Researcher: The binder covers a patch of loop and adjoining helix on a STAS/SEC14 domain-containing protein from Sphingobium.

The target sequence is: MAKFKVTYDAMNKLLELKLEGYWSMDDFRDYEAEMTAKHVQIIKQTRYYRVLSDARDFAVQSKEVGQAFESLFDPRRGEDFGRFAILVSSALNAIQAKHVSPHANVAVFTNEKEARTWLLEKGSLPG

The starting design, an 83-residue minibinder, is: SEEERRLRRLAEELRRLAEEADRLSGEEGGVFSYVYEQVVNIRDPEFYRDVIRFFKRVKRDGPTPDAERELLEMINRFLRENQ

Structure prediction before any mutation:
Amino acid sequence: MAKFKVTYDAMNKLLELKLEGYWSMDDFRDYEAEMTAKHVQIIKQTRYYRVLSDARDFAVQSKEVGQAFESLFDPRRGEDFGRFAILVSSALNAIQAKHVSPHANVAVFTNEKEARTWLLEKGSLPG
Amino acid sequence: SEEERRLRRLAEELRRLAEEADRLSGEEGGVFSYVYEQVVNIRDPEFYRDVIRFFKRVKRDGPTPDAERELLEMINRFLRENQ
């Protein structure tokens, strides 16, 4: 099974990510390349889009991969996307929740329906 | 409360041991301090003791090339078993 899947729903301007397992840096580089390609395609059609990152089956990663993720995702550039929902497996994954609280357009959920409702709220995209 | 004080003392011991393990590995702010940041948010005293035991072994025997992987496997096993 693939370590990730990236799918874009153009009707809702929603990029859907499924992240699974324990990654090598090669896995991360493949993910980064696909994310970059999708981003380039999407911004030809829209200035802003939503992201759902389904990390319910994503393991705690090595320092190297974890830092690479943090570098790729930088909410200080918030102009690249609308709302970003991170879907995690349980309350015991409080580690993931800790990284989200300083960023207004990023939120953590354990319930998929709540995440999707928040992502698609009226007025959730600029413009 | 007594449980919060116990958790705090265990977390402080974890942090100190992680920093020492990084020093033994020759990299300040390295892999073991990074892993401490993942573990401290679990807030489970028995799991904290398991990780403390792991770090004490690193102090006694020195870090191995597989130490990060072994520690991450222990963490990920705990998380799977305690959803």

How do they meet?

Modeller: The binder's helices 2 and 4 lie against the target loop running from Ala59 to Ser62, with Tyr22 nearby and Lys63 in the helix that follows. Structures and outcomes alike are computed, so every statement about binding rests on prediction, not measurement.

Researcher: Take the binder's Glu68→Asp, on helix 4. What does that do?

Modeller: Glu68 rests against target Ser62 and hydrogen-bonds to the backbone of Lys63. The variant comes out far behind in the prediction, with no reliable placement on the target. Aspartate keeps the charge but is one carbon shorter, so reach probably matters.

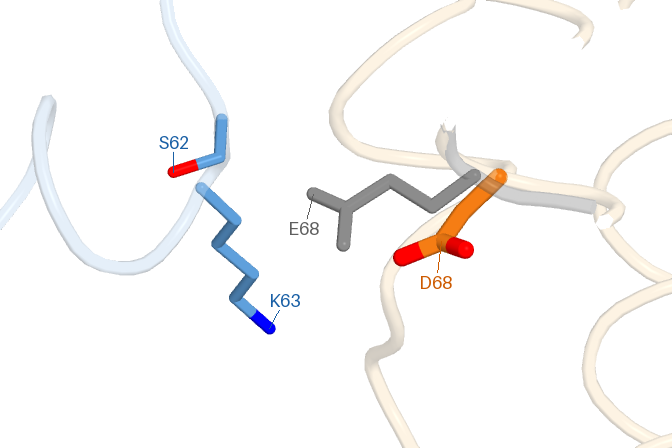
Glu68→Asp beside target Ser62 and Lys63, with the old side chain gray, the new one orange and target residues blue. Each close-up shows one of several predicted models, with close polar atoms joined by dashes; the text goes by what most predictions agree on, which may be fewer bonds.

Researcher: What about Gln38→Glu, on helix 2?

Modeller: Gln38 lies against target Val60. Predicted affinity decreases. Glutamate keeps that contact and even hydrogen-bonds to target Gln96, so the contacts don't explain the loss. Perhaps a negative charge is costly beside the nonpolar valine.

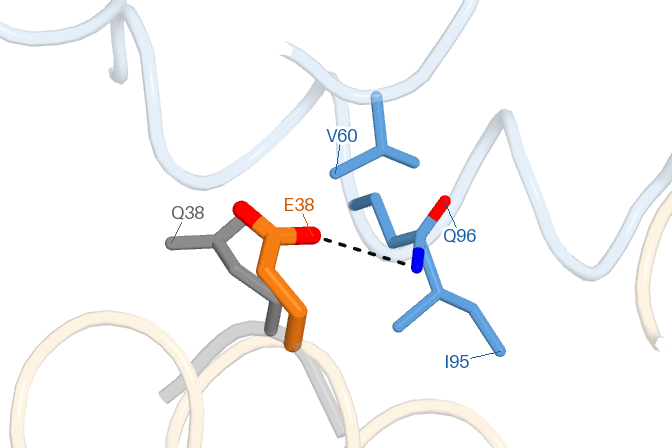
Gln38→Glu with target Val60, Ile95 and Gln96.

Researcher: And Tyr34→Asp together with Glu68→Arg?

Modeller: Tyr34, on helix 2, leans on target Lys63, whose backbone Glu68 binds. The calculation strongly disfavors the pair and finds no dependable binding arrangement. Losing the ring or reversing the charge could each be responsible.

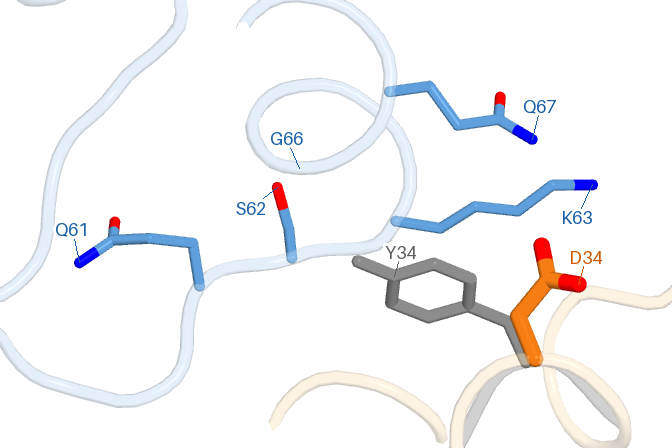
Tyr34→Asp, overlaid on the earlier pose, near target Gln61, Ser62 and Lys63.

Researcher: How does Gly29→Ser fare?

Modeller: Gly29, in a binder loop, hydrogen-bonds through its backbone to target Lys63. Predicted affinity is essentially unchanged, and the starting sequence remains the working design. Serine only grazes Lys63, which suggests that bond contributes little.

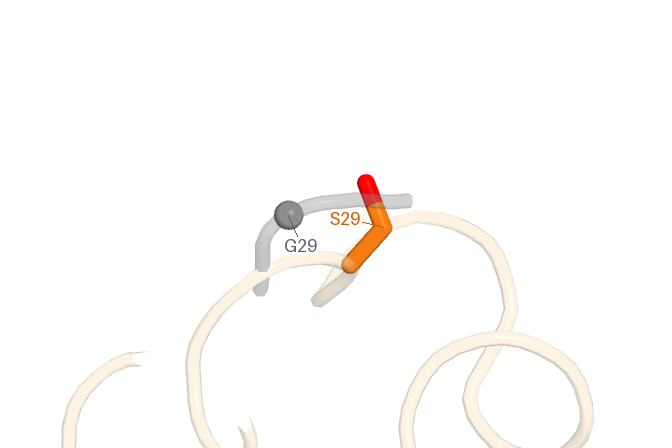
Gly29→Ser, with the old binder overlaid on the new pose and no target residue close enough to draw.

Researcher: Suppose we make Glu68→Gly.

Modeller: That removes the side chain meeting target Ser62 and the Lys63 backbone. It is expected to hurt badly, and the binder's position becomes uncertain. As with aspartate, the likely problem is a lost hydrogen bond, and glycine may also loosen the helix.

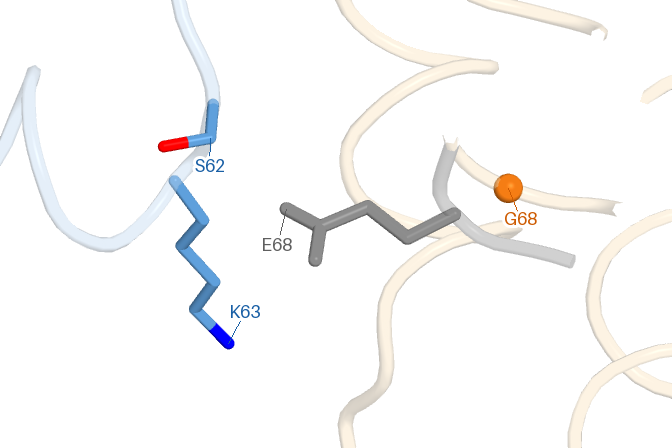
Glu68→Gly beside target Ser62 and Lys63.

Researcher: What of Glu68→Lys with Asn76→Gln?

Modeller: Besides the Glu68 contacts, this involves Asn76 on helix 4, which sits against target Ala59 and Val60 and hydrogen-bonds to the Val60 backbone. Predicted affinity decreases sharply, and no trustworthy complex emerges. Lysine cannot accept a hydrogen bond as glutamate does, and glutamine may overreach, but their effects can't be separated.

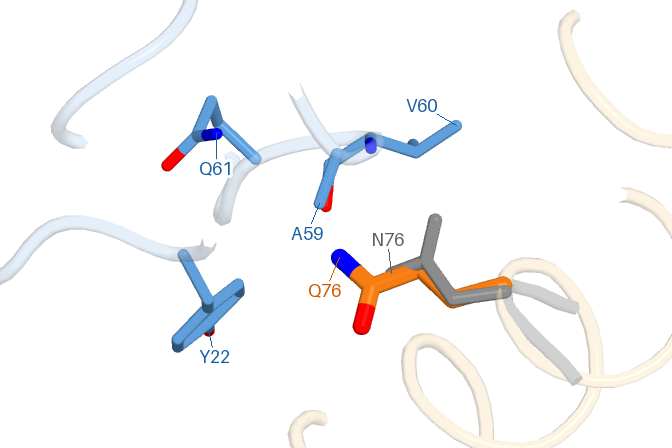
Asn76→Gln, overlaid on the earlier pose, near target Tyr22, Ala59 and Val60.

Researcher: How about Gln38→Lys with Leu72→Met?

Modeller: Gln38 touches target Val60, while Leu72, on helix 4, touches target Tyr22, Gln61 and Ser62. This variant comes out ahead in the prediction and becomes the working design. Lys38 spans target Val60 and Ile95, Met72 keeps only Tyr22, and the binder's Ile75 now meets Val60. Long, flexible side chains may settle better on these nonpolar surfaces, though neither substitution can take the credit alone.

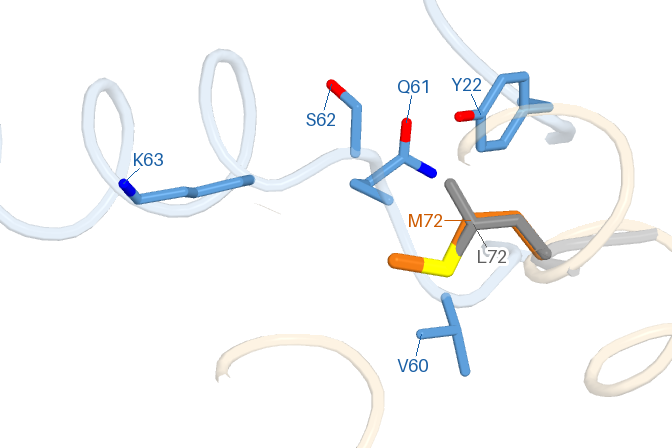
Leu72→Met with target Tyr22, Val60, Gln61 and Ser62.

Researcher: From there, what do Asn76→Gly and Leu79→Ile do?

Modeller: Asn76 holds the target's Val60 backbone, and Leu79, a turn along, contacts target Ala91. The pair is heavily disfavored by the calculation, leaving no convincing placement. Glycine gives up the side-chain hydrogen bond, and both new residues suit a helix less well, so either could contribute.

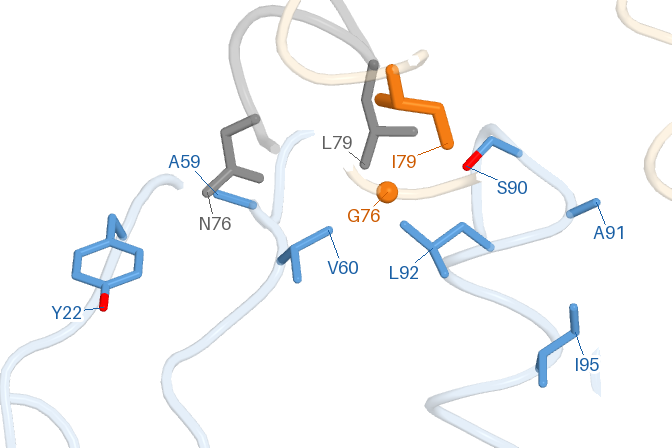
Asn76→Gly and Leu79→Ile near target Ala59, Val60, Ala91 and Leu92.

Researcher: And Ile75→Phe by itself?

Modeller: Ile75, on helix 4, rests on target Val60. The variant falls far behind in the prediction. Phenylalanine still touches Val60, and Met72 joins it, but Lys38 loses target Ile95. The ring is probably too bulky and disturbs its neighbours' fit.

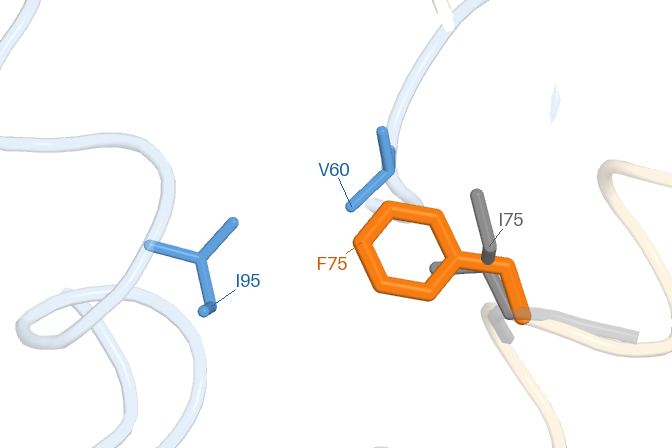
Ile75→Phe with target Val60 and Ile95.

Researcher: What happens with Ile42→Trp and Met72→Ile?

Modeller: Ile42, on helix 2, contacts target Ile95, and Met72 contacts target Tyr22. A large decrease in predicted affinity follows. The binder shifts: Trp42 lies against target Leu92 and hydrogen-bonds to its backbone, Phe78 and Leu79 also meet Leu92, and Ile72 touches Tyr22 and Val60. Meanwhile Tyr34 leaves target Ser62 and Lys38 leaves Ile95. The new contacts apparently don't repay the displacement.

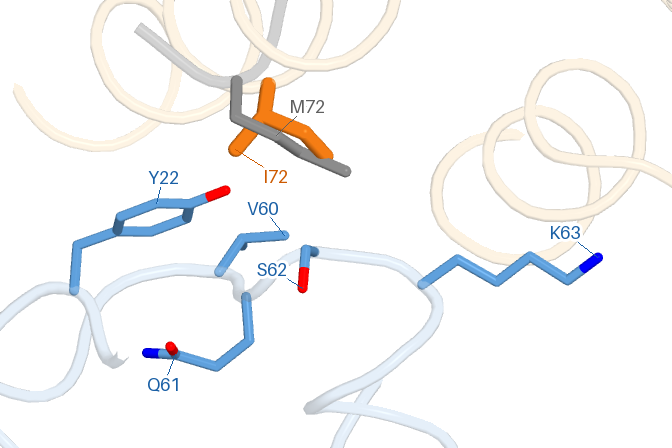
Met72→Ile with target Tyr22, Val60 and Ser62.

Researcher: Consider Tyr34→Leu with Asn76→Glu.

Modeller: Tyr34 now covers target Ser62 and Lys63, and Asn76 lies at target Ala59 and Val60. Together these substitutions are expected to hurt greatly, and the model cannot settle on a complex. Leucine lacks the ring and hydroxyl, while glutamate is longer than asparagine and charged. Either could spoil the fit to the loop.

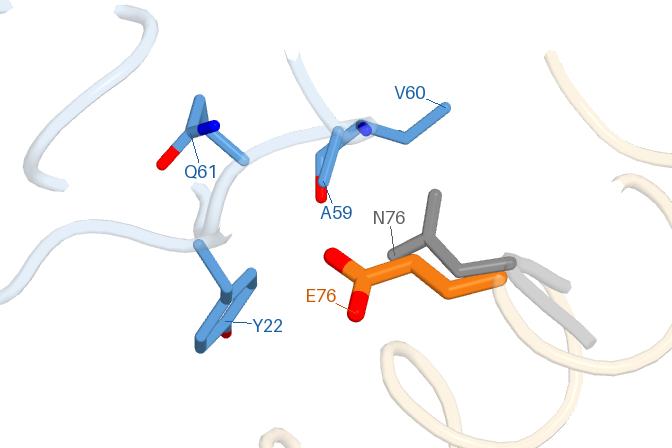
Asn76→Glu, overlaid on the earlier pose, near target Ala59, Val60 and Gln61.

Researcher: And Ile42→Phe with Ile75→Trp?

Modeller: These isoleucines touch target Ile95 and Val60, respectively. The calculation disfavors the variant by a wide margin and yields no credible pose. Crowding is a plausible cause, consistent with the earlier aromatic substitutions at both positions.

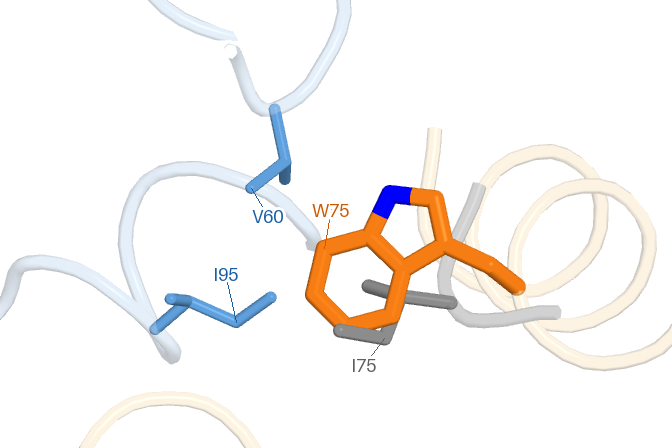
Ile75→Trp, overlaid on the earlier pose, with target Val60 and Ile95.

Researcher: What does Asn41→Val do?

Modeller: Asn41, on helix 2, touches target Ile95 and hydrogen-bonds to its backbone. Predicted affinity increases, so valine joins the working design. It lies against target Gln96, without that hydrogen bond. A compact nonpolar group may suit this spot because burying it costs less than stripping water from an amide.

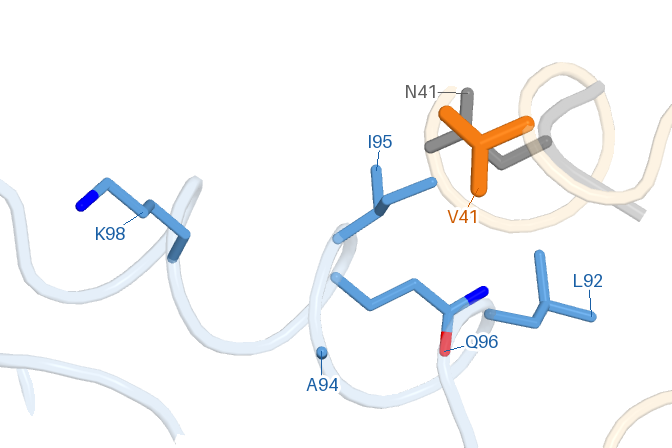
Asn41→Val with target Leu92, Ile95 and Gln96.

Researcher: Then Val31→Gln with Val41→Phe?

Modeller: Val31, on helix 2, only brushes target Lys63, and Val41 contacts target Gln96. The pair comes out well behind in the prediction. Gln31 reaches target Ser62 and bonds to the Lys63 backbone, and Phe41 meets Ile95. However, Tyr34 loses its hydrogen bonds to the target's Gln61 and Ser62 backbone, and Glu68 loses Ser62. The larger side chains may displace more useful contacts.

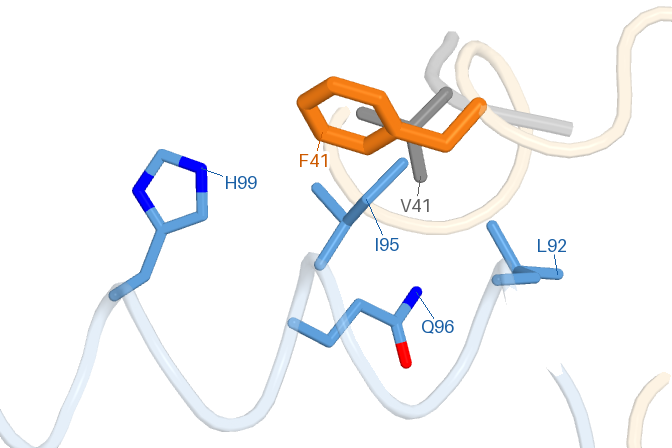
Val41→Phe with target Ile95, Gln96 and His99.

Researcher: How do Met72→Leu and Asn76→Asp compare?

Modeller: Met72 lies on target Tyr22, and Asn76 on target Ala59 and Val60. Predicted affinity decreases steeply. Yet Asp76 keeps those contacts, including the backbone bond, and Leu72 touches Tyr22, Val60 and Ser62. Elsewhere, Arg69 gains target Tyr22, Tyr34 loses its bond to target Gln61, and Ile75 leaves Val60. Burying a charge at 76 may be costly, but the return to leucine could matter too.

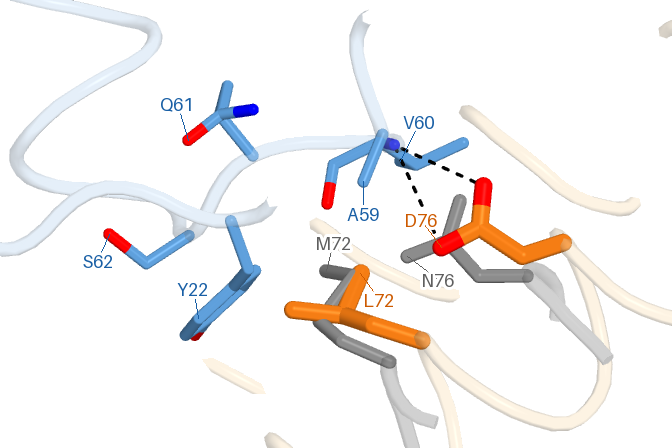
Met72→Leu and Asn76→Asp with target Tyr22, Ala59, Val60 and Ser62.

Researcher: What about Ala67→Asp with Arg69→Gln?

Modeller: Both are on helix 4, where Ala67 has no lasting target contact and Arg69 just skims target Tyr22. The calculation favors this variant, and both substitutions carry forward. Neither new residue touches the target consistently, but Tyr34 gains contact with target Gln61, and Met72 takes over from Ile75 on Val60. The effect seems indirect, perhaps through charge or helix positioning, and the contacts don't settle it.

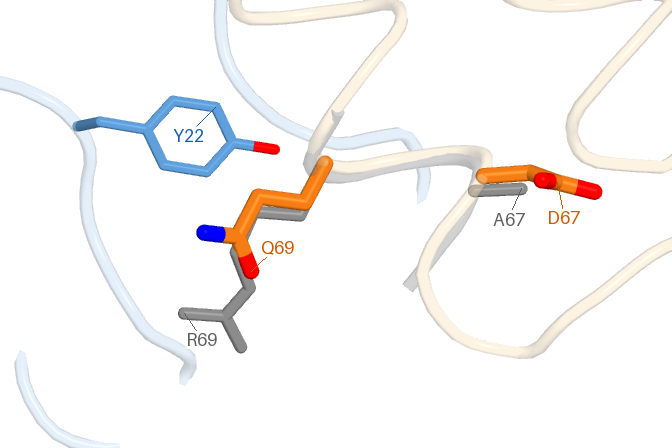
Ala67→Asp and Arg69→Gln near target Tyr22.

Researcher: And Gly29→Phe with Gln69→Arg?

Modeller: Gly29 by now scarcely meets target Lys63, and Gln69 has no regular partner. The combination is expected to hurt considerably. Neither new side chain engages the target steadily, the binder shifts, and Lys38 loses a backbone hydrogen bond it has formed with target Gln96. A bulky ring may alter the binder's loop, though restoring arginine could contribute.

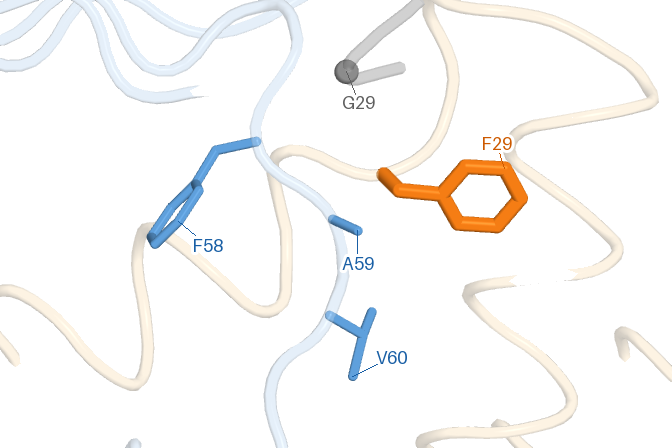
Gly29→Phe, with the old binder overlaid on the new pose, near target Phe58, Ala59 and Val60.

Researcher: What if Gly29→Phe comes with Arg43→Glu instead?

Modeller: Gly29 is at the fringe of target Lys63, and Arg43, in a binder loop, makes no persistent contact. The prediction puts this variant far behind. Phe29 meets Lys63, Glu43 stays free, and Val41, Ile75 and Leu79 gain target Lys98, Val60 and Ala91, respectively. But Tyr34 loses packing on target Gln61, Lys38 its bond to Gln96, and Leu79 its contact with Leu92. Phenylalanine is the common suspect, though it never appears alone.

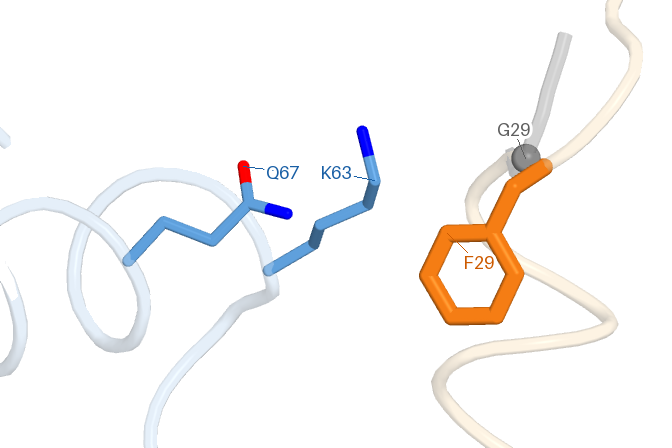
Gly29→Phe with target Lys63 and Gln67.

Researcher: And Glu27→Arg with Lys38→Gln?

Modeller: Glu27, in a binder loop, hardly reaches target Lys63, while Lys38 contacts target Val60 and bonds to Gln96. Predicted affinity decreases. Arg27 finds no steady partner, Gln38 keeps only Val60, Ile75 regains Val60, and Tyr34 loses packing on target Gln61. That fits a preference for lysine at 38, but arginine near the target's Lys63 might also be unfavorable.

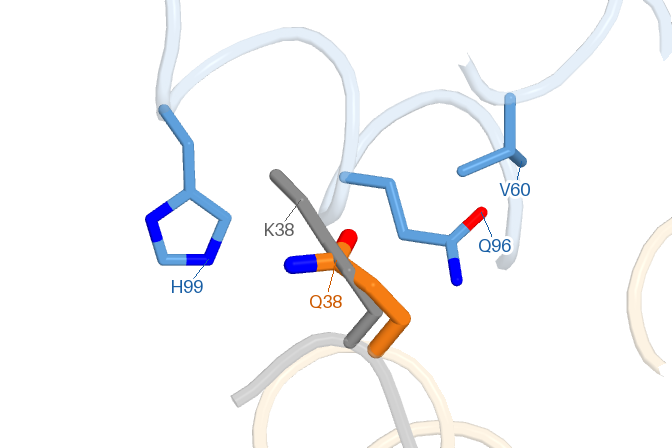
Lys38→Gln with target Val60, Gln96 and His99.

Researcher: Which design is best overall?

Modeller: The working design, carrying Gln38→Lys, Asn41→Val, Ala67→Asp, Arg69→Gln and Leu72→Met. It comes out far ahead of the start in the prediction, with a confidently modelled interface.

Its sequence is: SEEERRLRRLAEELRRLAEEADRLSGEEGGVFSYVYEKVVVIRDPEFYRDVIRFFKRVKRDGPTPDDEQELMEMINRFLRENQ

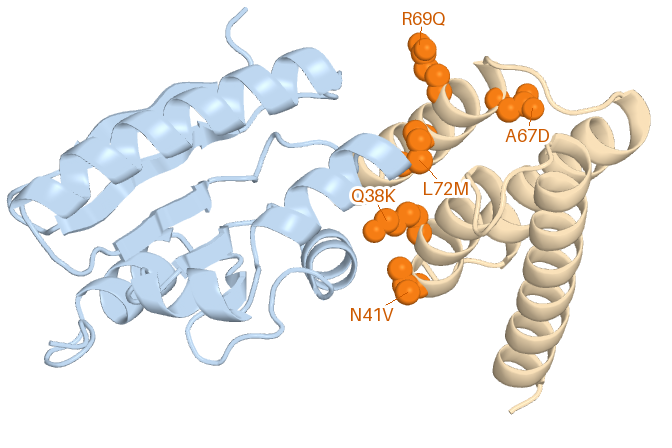
The final complex, with the target pale blue, the binder pale orange and side chains that differ from the start as orange spheres.

Researcher: So what does this target want from a binder?

Modeller: The predictions favor polar groups placed precisely on the target's backbone from Val60 to Lys63. The binder's Tyr34 bonds to Gln61 and Ser62, Glu68 to Lys63, and Asn76 to Val60. The case for glutamate at 68 is clearest, since shortening or removing its side chain alone is very costly. Tyrosine at 34 and asparagine at 76 are supported only by paired substitutions.

Around these, the calculation favors moderately sized nonpolar surfaces: Met72 on target Tyr22 and Val60, Val41 beside target Ile95 and Gln96, and Leu79 on target Leu92. Lys38 lies on target Val60 and bonds through its own backbone to Gln96. Asp67 and Gln69 are favored as a pair, without steady target contact.

The predictions argue against phenylalanine at 75 and glutamate at 38 and, less directly, against large rings at 29, 41 and 42 or acids at 76. They favor preserving the fit along the target loop over adding contacts that disturb it.